A glutamate sits on a loop of the target, a PaaI family thioesterase, just beyond an arginine and a glycine. This charged stretch lay at the heart of the site facing the starting design, an antibody Fv.

Target sequence: MLAKMLRGEAPPPPIAQTLGFVWTVVEPGRAVCEMEAAPRLGNLVGALHGGVLCTLADAAMGAAHAAMLADGESNTTVELKINFLRPVQKGRLRAVATVLKQGRSLAYAECEVQDQDQELVAKVSGTFIVLRGPAPGPDLGADRS

Starting design: VH: QVQLVQSGAEVKKPGASVKVSCKASGYTFTSYSIHWVRQAPGQGLEYMGWISPYDGDTNYAQKFQGRVTMTRDTSISTVYMEVRRLRSDDTAVYYCATITYSRSVWGQGTLVTVSS VL: DIVMTQSPSSLSASVGDRVTITCRASQNIYNNLHWYQHEPGKAPKLLIYAANRLEGGVTSRFSGSGSGTDFTLTISTLQPEDFATYYCLQLLGFPLTFGGGTKVDIK

Predicted starting complex, target first:
């Protein structure tokens, strides 16, 4: 799905359309997402909501990890932690993600979110898990016990 | 530099076929699907469909289904678009382009004239 | 198919004028919209992507606004090189569809 979007064969996922972000770089272990801060995404004091920054960073890290995976594999976020370092009210944001370690099933990634002046807005880390093939159907035999 | 270079102008009679080439350079050929768009004289831009150089998959707009075939040759970074059973209203400039949500690069266009 | 209704179909304007062109989509396309400039004899040129993001190398006289179904391209101060035909393109659904175009002529 991500590969089809990047080739121009499919639209971005709904969350990217809702928040207005795009993937500008996706390669194995590295990705960049960009967005424009908008007033409709503000918190109670008019700064960009922290949850939006989380979403942008998660999208970048998730893509960086997904690009390392084989056909038939997918991924999902297990956890992430974000430190909010500067408020943002307007301007372009750039989330730069790197996968630092890929184990058998778990990957560790980091992401820096920068504003248009290249100032660090947030620092993010996360753990991602590889999902392989369809799981077996529900175990109806377990119900027999 | 990302570039799409198309084959030269063609003059055809009704009922014939035309095959337009589009050669990509300056990027990894399999990274972007090639879209085809045409413009008849005095008309707007009309979308025709796309081909993936990655796997050869195609998608054609309904108006062109059955008359248009897109193919690729990855060894020379080239896609082809063929229109069969040409009619006079197929006279147009045909463009190839990479089109994504955030990117668009276009070829120079190929004039195809269909006249008796 | 998603229908893009573009207006006006043509307009005449003078250098220095502010020009506004609109597109309406037949369904919500979020921000999946390009604006193109097309001069005769040249390839279409991308001006705006994601409804309001200016393409690199494009003069800031161009701006885009809107989301959902109603979109606007604005040329703040028309210059001689801006006389061309302008098209919107929706990229939410296949087939991709263009608006009918707006020809901007010299008054």

All structures and binding outcomes here were computed, not measured. Numbering runs sequentially along each chain rather than following an antibody scheme. Antibody residues are marked heavy-chain or light-chain, and the rest belong to the target.

In the starting model, that glutamate, Glu9, took hydrogen bonds from heavy-chain Ser33 and Ser52 and rested against heavy-chain Trp50. Heavy-chain Tyr101 lay on the target's Pro12 and Val22, and light-chain Tyr30 on its Gln17. A script chose the substitutions, making each candidate from the best design so far, called the template.

Heavy-chain S31N+Y101F was predicted to underperform the template. Heavy-chain Ser31 had only grazed Leu6 and Arg7, whereas heavy-chain Tyr101, in CDR-H3, had covered Pro12 and Val22. The candidate could not be placed reliably on the target, and this pair alone could not show which substitution was responsible.

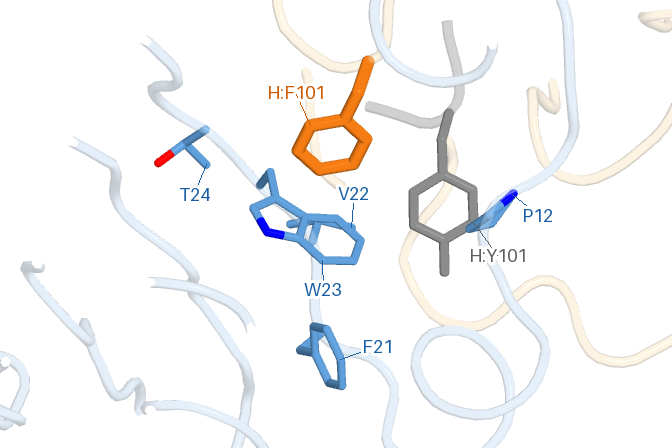
Heavy-chain Y101F, with the old side chain in gray, the new one in orange, and target residues including Pro12, Val22 and Trp23 in blue. Here and below, any dashes link polar atoms that lie close in one sampled model; some don't hold up in repeat predictions, and the text doesn't count them.

For heavy-chain Y101F alone, binding was expected to be weaker than the template's. Phenylalanine kept the ring that had met Pro12 and Val22 and gave up only the hydroxyl, yet no dependable pose emerged. That suggested a polar role for the tyrosine's tip, even beside a hydrophobic patch.

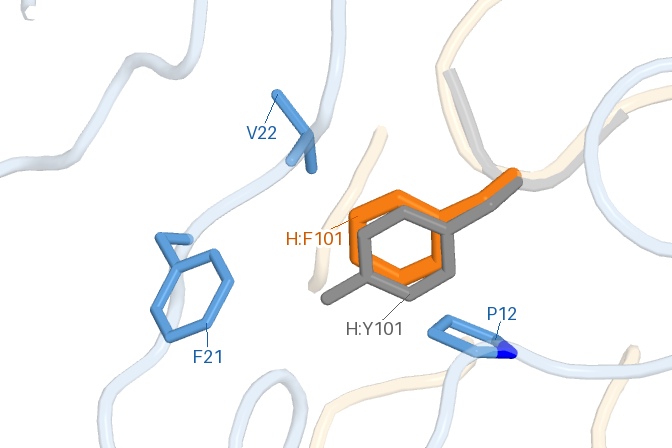
Heavy-chain Y101F laid onto the earlier design's pose, beside target Pro12, Phe21 and Val22.

Heavy-chain S52D yielded a far looser predicted binder. The serine, in CDR-H2, had hydrogen-bonded to Glu9. There was no trustworthy model of the new contacts, but aspartate would replace a hydrogen-bond donor with a negative charge, probably repelling the glutamate.

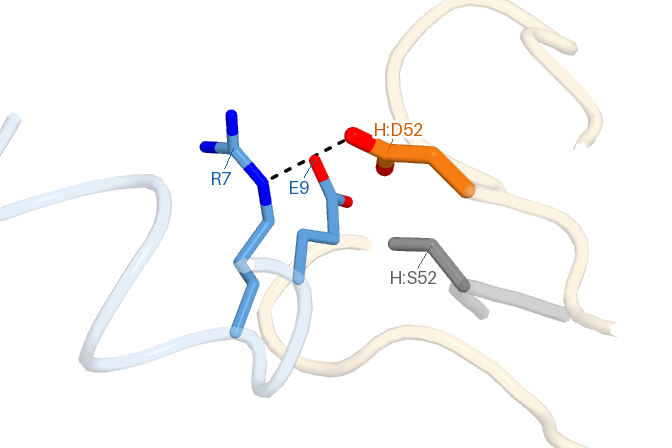
Heavy-chain S52D with target Arg7 and Glu9.

Set against the template, heavy-chain T100N was predicted to outperform it. Threonine at this CDR-H3 position had rested on Gly8, while asparagine formed a hydrogen bond to the backbone of Leu6. Its amide extends farther than threonine's hydroxyl, which plausibly brought that backbone within reach. This candidate became the template.

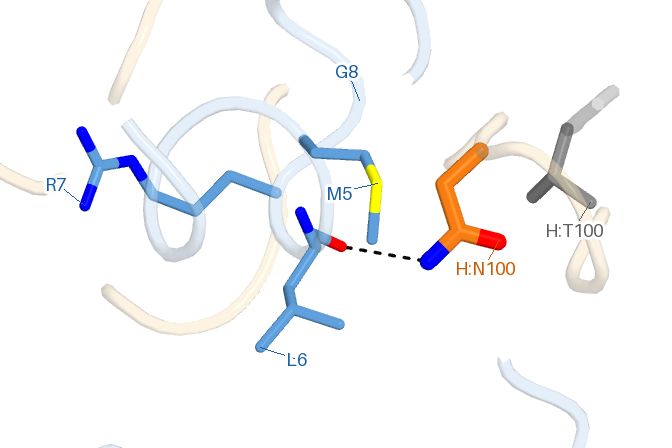
Heavy-chain T100N beside target Met5, Leu6, Arg7 and Gly8.

For heavy-chain Y54S + light-chain N32F, expected binding was far weaker than the template's. Heavy-chain Tyr54 had leaned on Arg7 and Asp71, and light-chain Asn32 had scarcely reached Pro12. Removing one ring may have cost packing, and adding another may have caused crowding, but the modelled complex was too uncertain to tell.

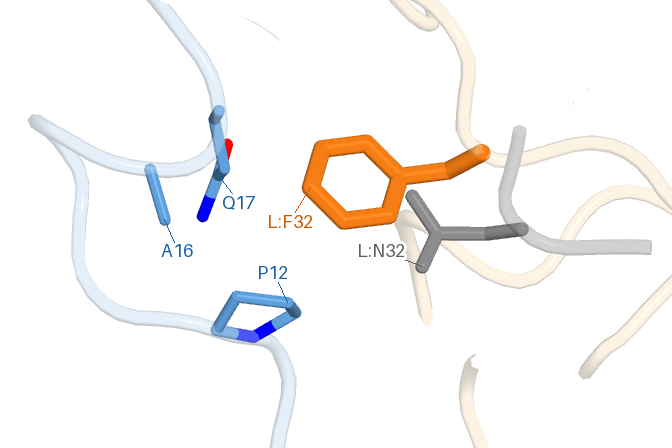
Light-chain N32F with target Pro12, Ala16 and Gln17.

Heavy-chain S33D + light-chain Y30P gave a much looser binder in the prediction. Heavy-chain Ser33 had paired backbone to backbone with Arg7 and hydrogen-bonded to Glu9, while light-chain Tyr30 had covered Gln17. No convincing pose remained. An acid beside Glu9 was one suspect, and a proline that removed a ring and constrained CDR-L1 was another.

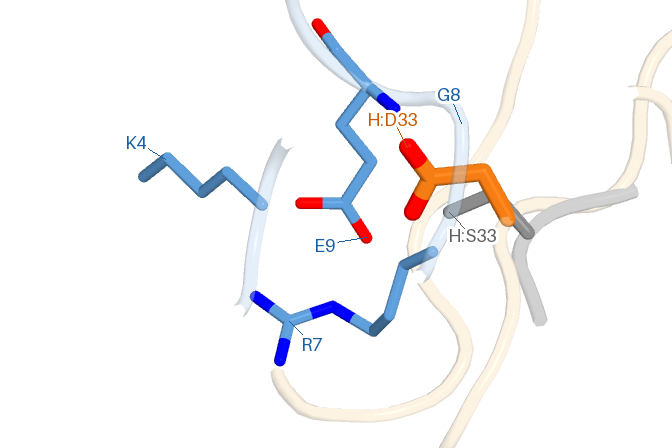
Heavy-chain S33D laid onto the earlier design's pose, near target Lys4, Arg7, Gly8 and Glu9.

Light-chain Y30R was computed to fall far short of the template. Tyrosine had offered Gln17 a broad, flat face, which a flexible, charged arginine might reproduce poorly. The candidate found no reliable position on the target, so that reading remained an inference.

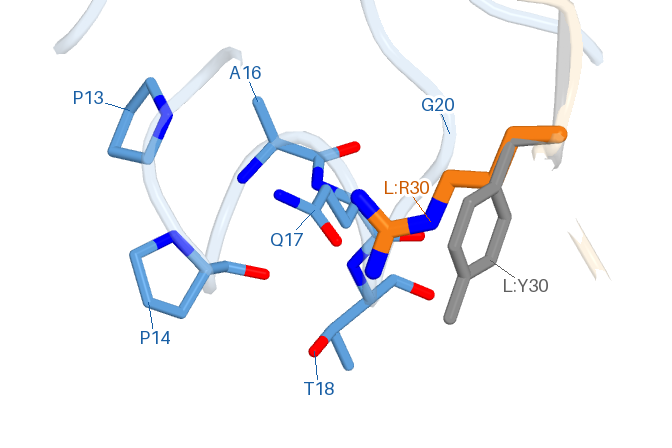
Light-chain Y30R laid onto the earlier design's pose, with target residues including Ala16, Gln17 and Thr18.

With heavy-chain N100S, binding was expected to be much weaker than the template's. Asparagine had bonded to the Leu6 backbone, and the serine candidate could not be placed with confidence. Serine was probably too short for that bond, and it also lacked the methyl group that may have helped the original threonine rest on Gly8.

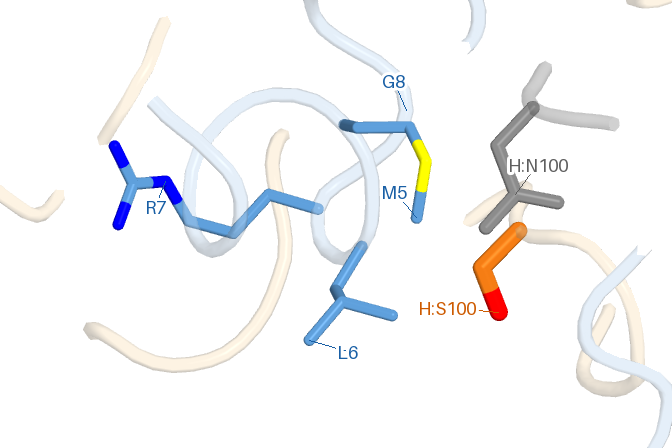
Heavy-chain N100S with target Met5, Leu6, Arg7 and Gly8.

Light-chain R53F yielded a tighter predicted binder. In the template, this CDR-L2 arginine had formed a salt bridge with Glu34 but also sat near the target's positively charged Arg92. Phenylalanine packed against both of them and against Val22. Relief from repulsion and added nonpolar contact apparently outweighed losing the salt bridge and, elsewhere, the packing of heavy-chain Tyr54 on Asp71. The substitution was carried forward.

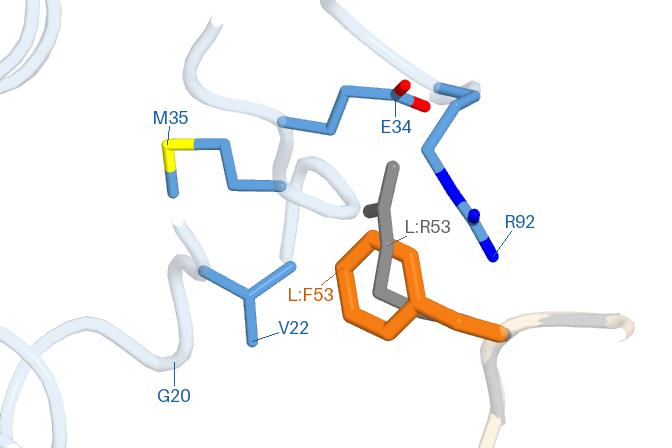
Light-chain R53F, with the old binder laid onto the new pose, near target residues including Val22, Glu34 and Arg92.

Light-chain Y49T was predicted to underperform the new template. This framework tyrosine had lain against Thr24, whereas the shorter threonine made no lasting target contact. Heavy-chain Ser102 picked up Thr24 and heavy-chain Tyr54 regained Asp71, but heavy-chain Asn100 lost its bond to Leu6, and heavy-chain Tyr101 came away from Met5 and Leu6. The framework ring may therefore have helped hold CDR-H3 in position.

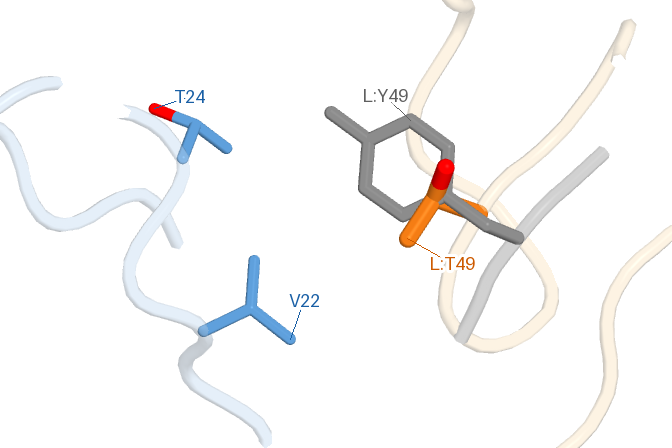
Light-chain Y49T beside target Val22 and Thr24.

For heavy-chain S33N + light-chain Y49R, modelled binding was far weaker than the template's. The pair altered a serine bonded to Arg7 and Glu9 and removed the ring on Thr24, leaving no credible pose. Asparagine may have been too bulky beside Glu9, or arginine a poor stand-in for tyrosine, but neither was tried alone.

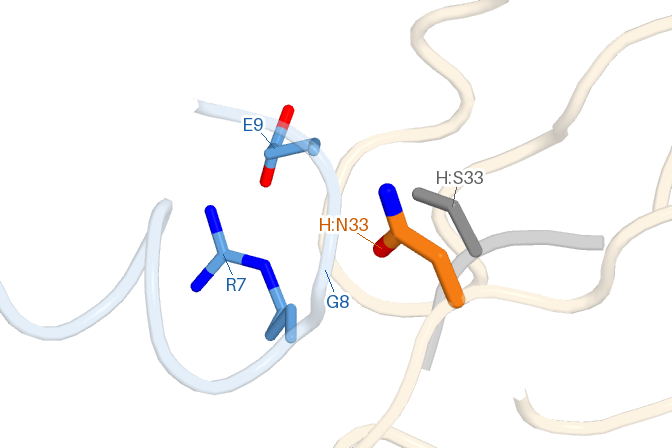
Heavy-chain S33N with target Arg7, Gly8 and Glu9.

Heavy-chain S31E+S102I produced a binder predicted to hold the target more tightly. Heavy-chain Glu31 only brushed Leu6 and Arg7, as the serine had. Heavy-chain Ser102 had hardly met Trp23, but isoleucine settled onto Val22 and Thr24, whose methyl groups suit a branched hydrocarbon. Heavy-chain Tyr101 also gained packing on Val22, and light-chain Phe94 on Glu9. The contacts pointed toward the isoleucine, though no candidate isolated it. Both substitutions entered the template.

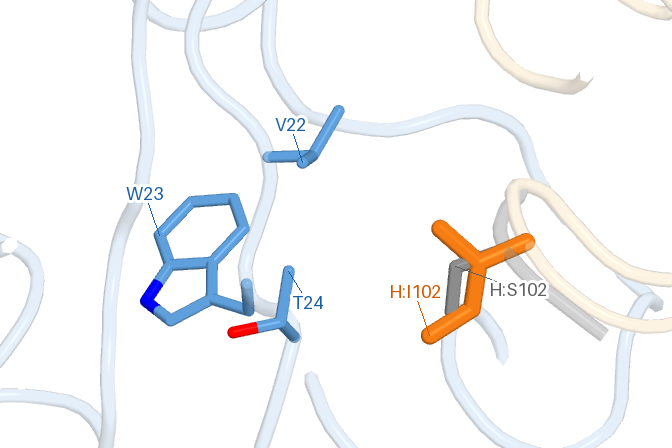
Heavy-chain S102I with target Val22, Trp23 and Thr24.

Light-chain L91V roughly matched the template in predicted binding. Leucine and valine alike only skimmed Pro11, so trimming this CDR-L3 side chain probably cost little. Heavy-chain His35 lost its hydrogen bond to the Gly8 backbone without an evident penalty, which the contacts did not explain. The template stayed unchanged.

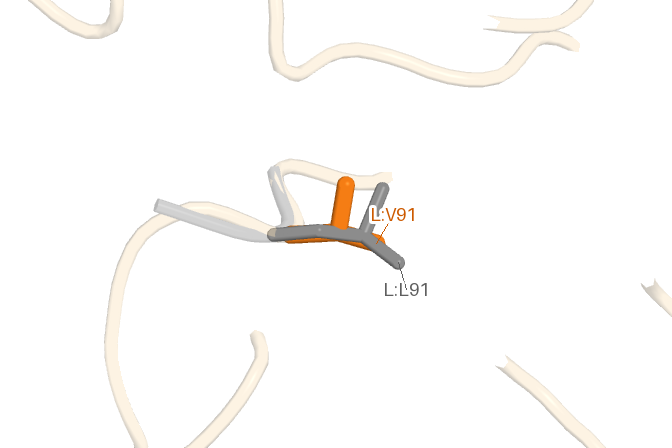
Light-chain L91V, with no target residue close enough to be drawn.

For light-chain N52S+L91V, binding was expected to be about on par with the template's. Before and after, light-chain position 52 made only glancing contact with Arg92, as did light-chain position 91 with Pro11. Both seemed peripheral, although heavy-chain Tyr101 lost its packing on Val22. Neither substitution was kept.

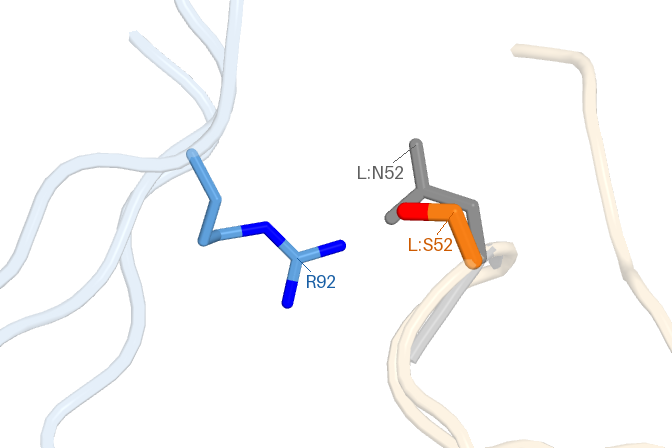
Light-chain N52S beside target Arg92.

The best design overall carried heavy-chain S31E+T100N+S102I and light-chain R53F. Its predicted binding was far better than the starting design's, and its interface was modelled with confidence.

Final design: VH: QVQLVQSGAEVKKPGASVKVSCKASGYTFTEYSIHWVRQAPGQGLEYMGWISPYDGDTNYAQKFQGRVTMTRDTSISTVYMEVRRLRSDDTAVYYCATINYIRSVWGQGTLVTVSS VL: DIVMTQSPSSLSASVGDRVTITCRASQNIYNNLHWYQHEPGKAPKLLIYAANFLEGGVTSRFSGSGSGTDFTLTISTLQPEDFATYYCLQLLGFPLTFGGGTKVDIK

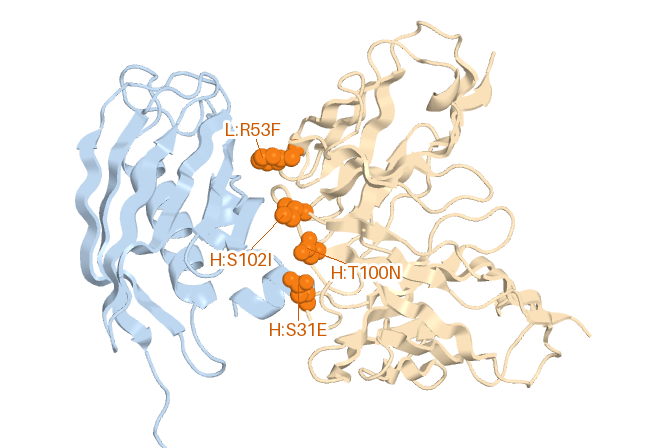
The whole final complex, with the target in pale blue, the binder in pale orange and the side chains that differ from the start as orange spheres.

Around the target's Glu9 loop, the predictions favored neutral hydrogen-bonding side chains of suitable length: serines at heavy-chain 33 and 52 for the glutamate, and asparagine at heavy-chain 100 for the Leu6 backbone. Rings surrounded these bonds, with heavy-chain Trp50 and light-chain Phe94 against Glu9, and heavy-chain Tyr54 lying on Arg7 while hydrogen-bonding to Asp71.

Along the strand from Val22 to Thr24, they favored larger packing side chains: phenylalanine at light-chain 53, tyrosine at light-chain 49 and, on the evidence of a paired substitution, isoleucine at heavy-chain 102. Tyrosine was preferred to phenylalanine at heavy-chain 101, where the final model showed broad packing and a hydrogen bond to the Trp23 backbone, and to arginine at light-chain 30, over Gln17.

The changes to avoid, by these predictions, were an acid next to Glu9, a positive charge next to Arg92, a shortened side chain at heavy-chain 100, and the loss of tyrosines that lay against the target, even in the framework.